Tuning a nanobody against a CheY-like chemotaxis protein

The starting design was a nanobody modelled against a CheY-like chemotaxis protein from Alphaproteobacteria. Every structure and binding effect described here was computed rather than measured.

Target sequence: MPGAKGPLAGRCILIVEDEFLIAEVMEEWLSGAGAEVIGPVPSVEQALELLEKPGKALDGAVLDVNLGRGETAYPIANRLNERGVPYIFATGDVRIIDDPEHRKRVRLEKPVTRTQLLRALEMLLKTRASS

Starting nanobody: QVQLQESGGGLVQPGGSLRLSCAASGFTSSSYNMSWVRQAPGEGREWVSSIIVSYDLAYYADSVKGRFTIARDNVKNTLYLLMDSLKSDDTAVYYCAKHNKDESTGKYERYWGQGTQVTVSS

Numbering runs sequentially along each chain rather than following an antibody scheme. In the binder's CDR2 loop, Ile52, Tyr55, Leu57 and Tyr59 covered a largely nonpolar target surface around Ile38, Pro40 and Leu50, while framework Trp47 rested on target Phe20 and Pro42. Binder Arg45, His99 and Arg110 faced an acidic target helix carrying Glu24, Glu27 and Glu28. Each new design was made from the best so far, the incumbent, and compared with it.

1. The first swap was N33R in CDR1, where the asparagine had hydrogen-bonded to the backbone of target Val37 and Gly39. Predicted binding with N33R improved greatly, and this design became the incumbent. Arg33 kept the Gly39 bond and formed a salt bridge with target Glu27, which binder Arg110 stopped bridging. The longer, positive side chain probably helped here by reaching the acidic helix while still holding the backbone.

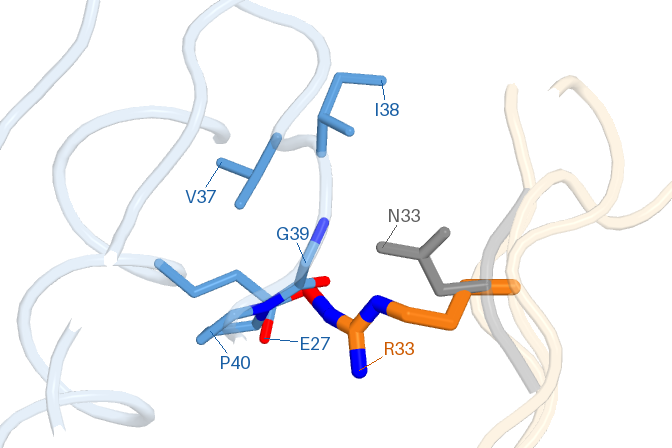
N33R beside target Glu27 and Val37 through Pro40, with the old side chain gray, the new one orange and target residues blue. The close-ups each come from a single predicted structure, whose polar contacts are dashed; the description keeps to bonds found in a majority of the models.

2. Next came L57N with Y108W. Leu57 had lain against target Glu49, Leu50 and Lys53, and CDR3's Tyr108 against target Ser31 and Gly34 through Glu36. As a variant of the incumbent, this was a far weaker predicted binder, and it was dropped. No reliable pose emerged. A polar asparagine may have suited the nonpolar patch poorly, but the bulkier tryptophan could also have been responsible.

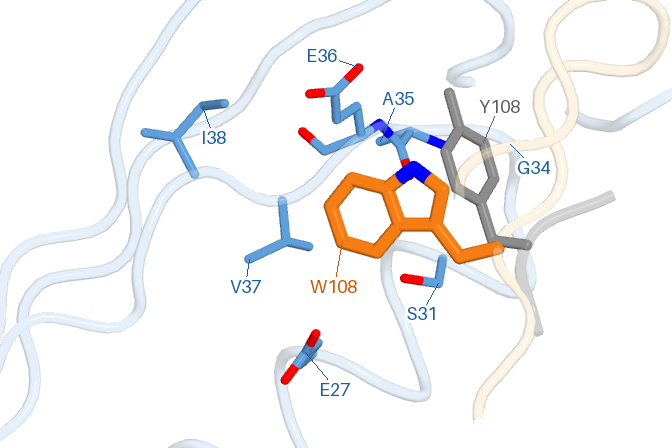
Y108W laid onto the incumbent's pose, near target Ser31, Gly34, Ala35 and Glu36.

3. This design paired Y55L with R110K. Tyr55 had nestled among target Ile38, Leu50, Gly55 and Lys56, hydrogen-bonding to the Lys56 backbone, while Arg110 had bridged target Glu24 and Glu28. The short version for the pair: likely much worse binding, so the incumbent stayed. Leu55 reached only target Leu50 and Lys53, and Lys110 bridged only Glu24. Either shorter side chain could have caused the decline.

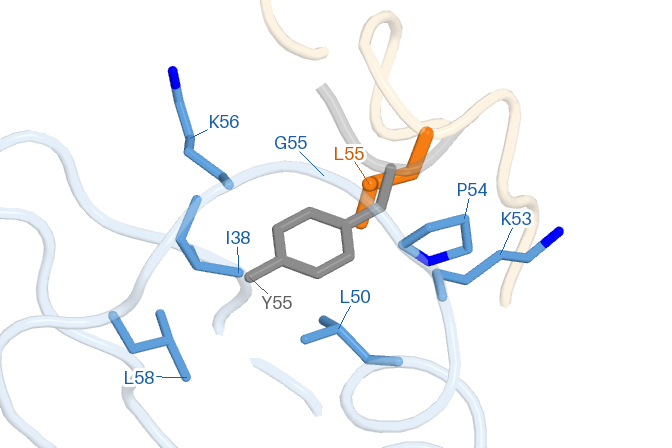
Y55L among target Ile38, Leu50, Lys53, Gly55 and Lys56.

4. Y32F and L57I changed a CDR1 tyrosine that touched target Glu36 and the leucine over target Glu49, Leu50 and Lys53. What this variant did to modelled binding was reduce it sharply, and it was discarded. It could not be placed on the target with confidence, so no contacts were available to explain why removing a hydroxyl and moving a side-chain branch cost so much.

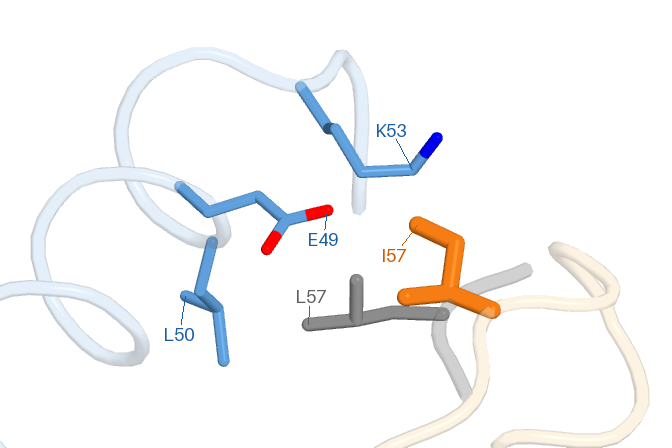
L57I laid onto the incumbent's pose, beside target Glu49, Leu50 and Lys53.

5. H99R replaced a CDR3 histidine that only grazed target Glu27. Computed binding with H99R worsened greatly, and the incumbent stood. Arg99 formed a salt bridge with Glu27, while binder Arg33 shifted its packing from target Gly39 to Pro40. Binder Arg45 lost its packing against target Phe20, as did binder Tyr59 against Pro40. These shifts may have outweighed the new charge pair, though they did not clearly explain so large a loss.

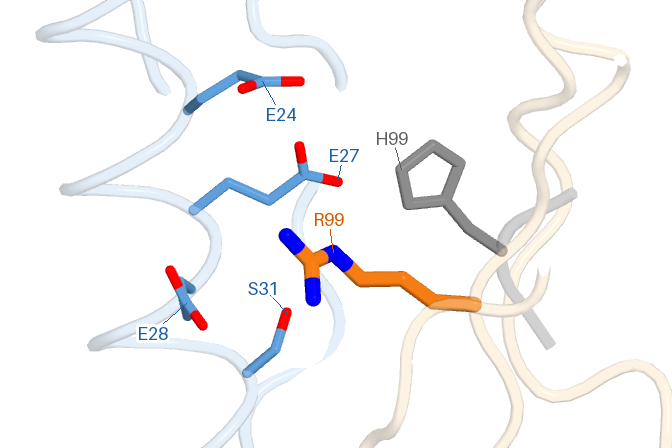
H99R facing target Glu24, Glu27, Glu28 and Ser31.

6. L57F was then combined with H99R, changing the leucine on target Glu49, Leu50 and Lys53 and the histidine near target Glu27. This variant was a stronger predicted binder and became the incumbent, with both swaps carried forward. Phe57 kept the leucine's contacts and added target Gln46, while Arg99 bridged Glu27 and Glu28. Binder Ile52 reached target Leu50 and binder Arg110 regained Glu27, though binder Tyr108 left target Ser31. Only Phe57 separated this design from the previous one, so its broad ring plausibly seated the nanobody in a way that suited Arg99. L57F was never tested alone.

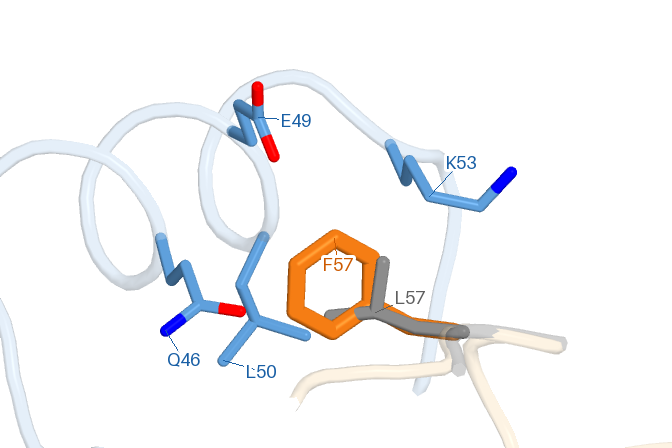
L57F against target Gln46, Glu49, Leu50 and Lys53.

7. N100I and K107I put isoleucines into CDR3, where Asn100 had made no lasting contact and Lys107 had leaned on target Gly32. The short version: likely no change in binding, and neither swap was kept. Ile100 stayed out of contact and Ile107 still touched Gly32, suggesting that the added hydrophobic surface found little new to cover.

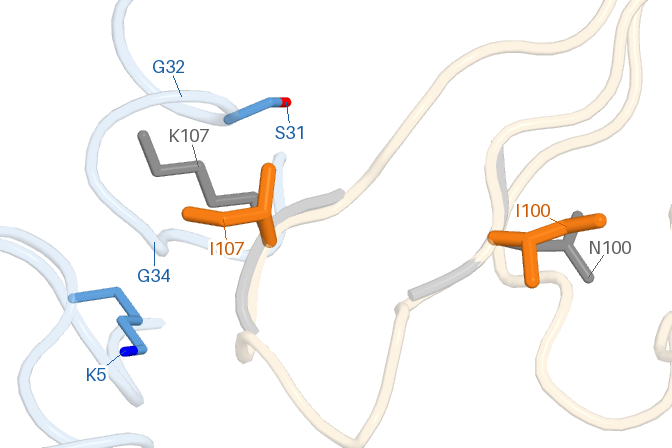
K107I and N100I with target Lys5, Ser31, Gly32 and Gly34.

8. S104E placed a negative charge at a CDR3 position with no regular partner on the target. What it did to predicted binding was essentially nothing, and the incumbent remained. Glu104 found no partner either, and probably sat too far from the target's acidic residues to be repelled.

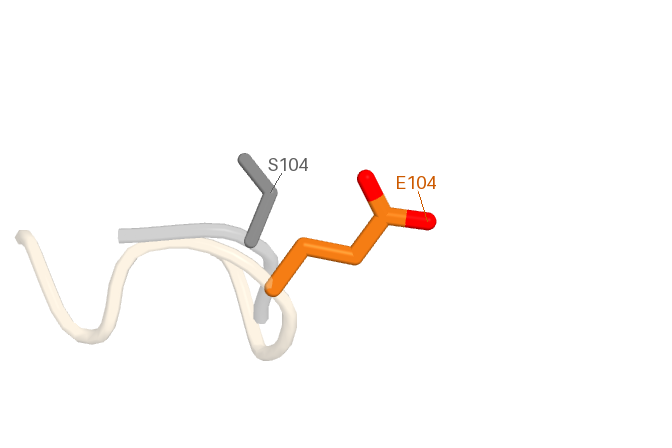
S104E, with no target residue close enough to draw.

9. Y32G removed the binder ring that rested on target Glu36. Modelled binding with Y32G held, and the swap was not adopted. Gly32 only brushed Glu36, while binder Arg99 and Tyr108 picked up contacts with target Ser31. Either the ring had contributed little or those adjustments made up for it.

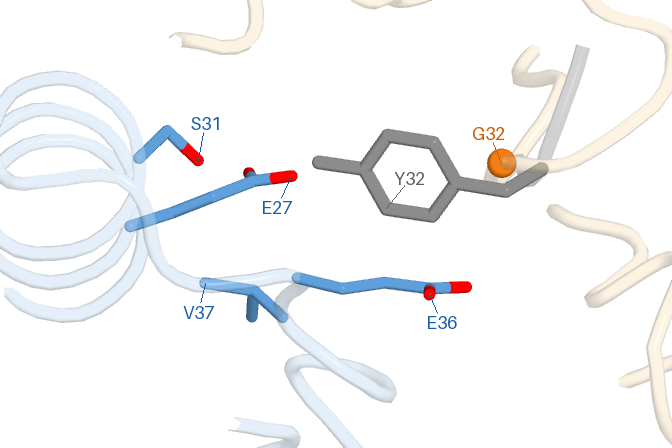
Y32G near target Glu27, Ser31, Glu36 and Val37.

10. R33L came with I52Y. Arg33 had engaged target Glu27 and the Gly39 backbone, and Ile52 had sat against target Ile38 and Leu50. Relative to the incumbent, this was expected to be a much weaker binder, and it was set aside. Leu33 scarcely reached Gly39, and Tyr52 kept only Ile38. Binder Phe57 also lost target Gln46, and binder Arg99 its bridge to Glu28. Lost polar contacts, an ill-fitting ring or both may have been to blame.

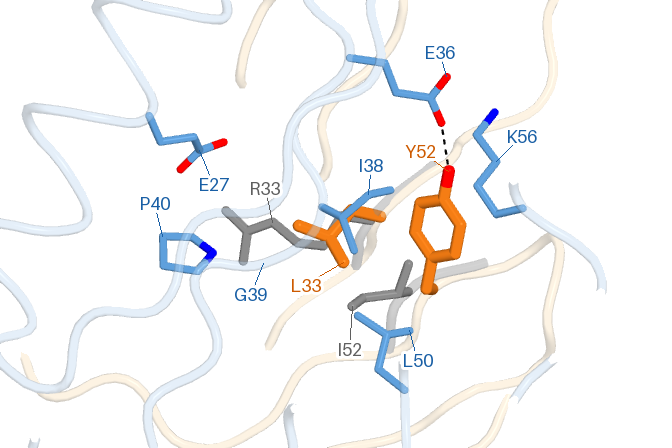
I52Y and R33L with target Glu27, Ile38, Gly39 and Leu50.

11. Y32S put a small polar residue in place of the tyrosine on target Glu36. The short version for Y32S: binding likely unchanged, with the incumbent retained. Ser32 made no persistent contact, but the binder's Ser31 hydrogen-bonded to Glu36, and binder Arg99 to the target's Ser31. As with glycine, nearby residues seemed able to cover for the missing ring.

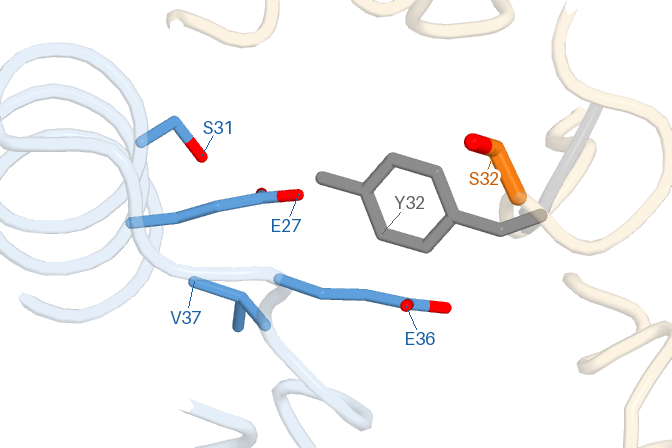
Y32S near target Glu27, Ser31, Glu36 and Val37.

12. Y55L, now alone, replaced the tyrosine lodged among target Ile38, Leu50, Gly55 and Lys56. Its effect on computed binding was to reduce it, so Tyr55 stayed. Leu55 gave up that packing and the Lys56 hydrogen bond, making only a bond from its own backbone to target Lys53. Binder Ile52 lost target Ile38 and Leu50, and binder Phe57 lost Gln46. The tyrosine's ring and hydroxyl therefore appeared to steady its CDR2 neighbours too.

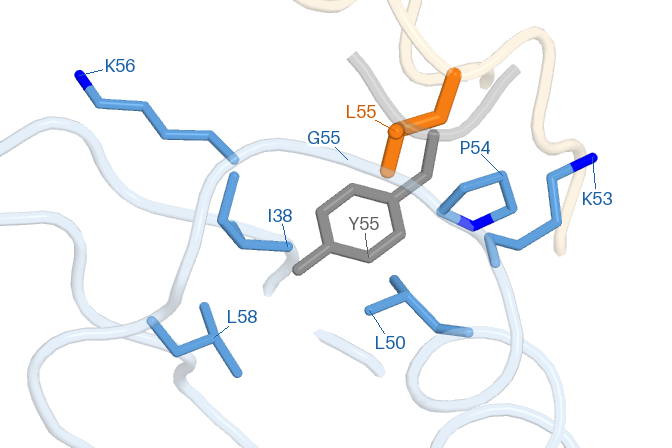
Y55L with target Ile38, Leu50 and Lys53 through Lys56.

13. I52F and D56N altered the isoleucine on target Ile38 and Leu50 and a CDR2 aspartate that skimmed target Lys53. Predicted binding with the pair worsened greatly, and both were dropped. Phe52 touched target Ile38 and Gly39 but not Leu50, while Asn56 stayed marginal. The echo of design 10 suggested that rings fitted poorly at position 52, although neither design isolated that swap.

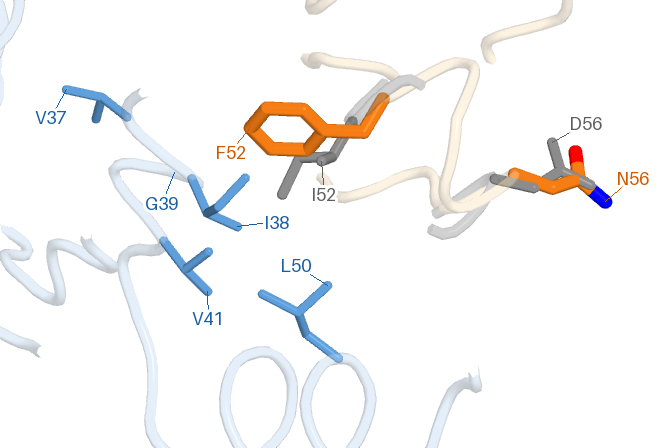
I52F and D56N with target Val37, Ile38, Gly39, Val41 and Leu50.

14. S31D and R33S both fell in CDR1. Binder Ser31 had no consistent contact, whereas Arg33 held target Glu27 and the Gly39 backbone. As a variant of the incumbent, this was predicted to be about equally effective, and it was not carried forward. Neither new residue engaged the target steadily, but binder Arg45 bridged target Glu24 and the backbone of binder Asp56 bonded to target Lys53. With Arg99 and Arg110 now pairing with Glu27, Arg33 may have become less necessary.

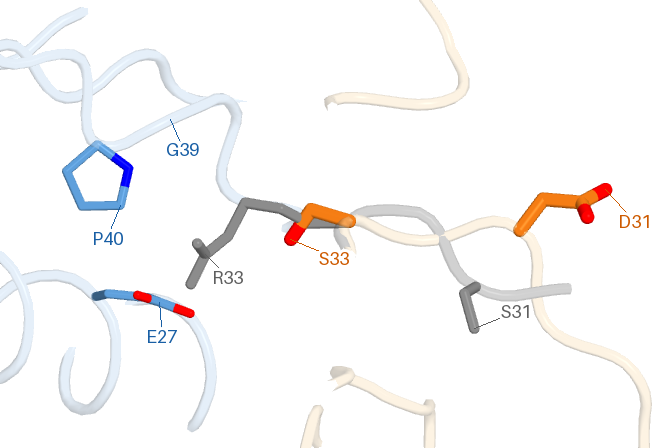
R33S and S31D with target Glu27, Gly39 and Pro40.

15. Y108V shrank a CDR3 tyrosine that lay along target Gly34, Ala35 and Glu36 and hydrogen-bonded to the glutamate. The short version: likely no change in binding, so the incumbent stood. Val108 touched target Ser31 instead, binder Tyr59 gained a bond to the target's Gly39 backbone, and binder Arg110 lost its Glu27 bridge. The tyrosine's contacts were apparently replaceable.

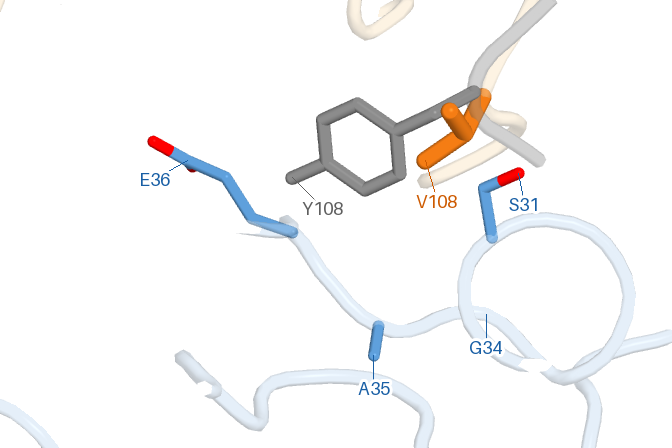
Y108V beside target Ser31, Gly34, Ala35 and Glu36.

The best overall was design 6, carrying N33R, L57F and H99R. It had a confidently modelled interface and was predicted to bind far better than the starting nanobody.

Final nanobody: QVQLQESGGGLVQPGGSLRLSCAASGFTSSSYRMSWVRQAPGEGREWVSSIIVSYDFAYYADSVKGRFTIARDNVKNTLYLLMDSLKSDDTAVYYCAKRNKDESTGKYERYWGQGTQVTVSS

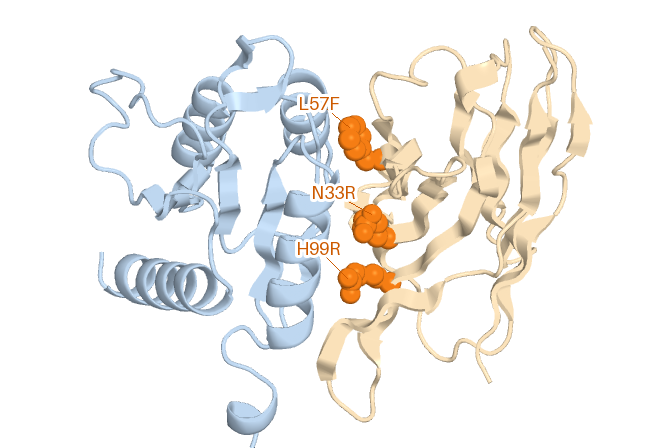
The final complex, with the target pale blue, the binder pale orange and the side chains changed by N33R, L57F and H99R as orange spheres.

The predictions favored, first, a closely fitted CDR2 over target Ile38 and Leu50. That meant isoleucine at binder position 52, a tyrosine at 55 that could both pack and hydrogen-bond, and phenylalanine at 57. Binder Trp47 and Tyr59 extended the aromatic cover around target Pro42, but were never varied.

They also favored positive charge facing target Glu24, Glu27 and Glu28, supplied by binder arginines at 33, 99 and 110. Context mattered: Arg33 brought a large predicted gain but was later replaceable alongside S31D, and Arg99 was favored only together with Phe57. Binder positions 32, 100, 104, 107 and 108 each accepted at least one substitution with little predicted effect.

The clearest things to avoid were leucine at 55 and Arg99 without Phe57. Aromatic rings at 52, and asparagine or isoleucine at 57, also appeared only in designs predicted to bind much worse, though always alongside another swap.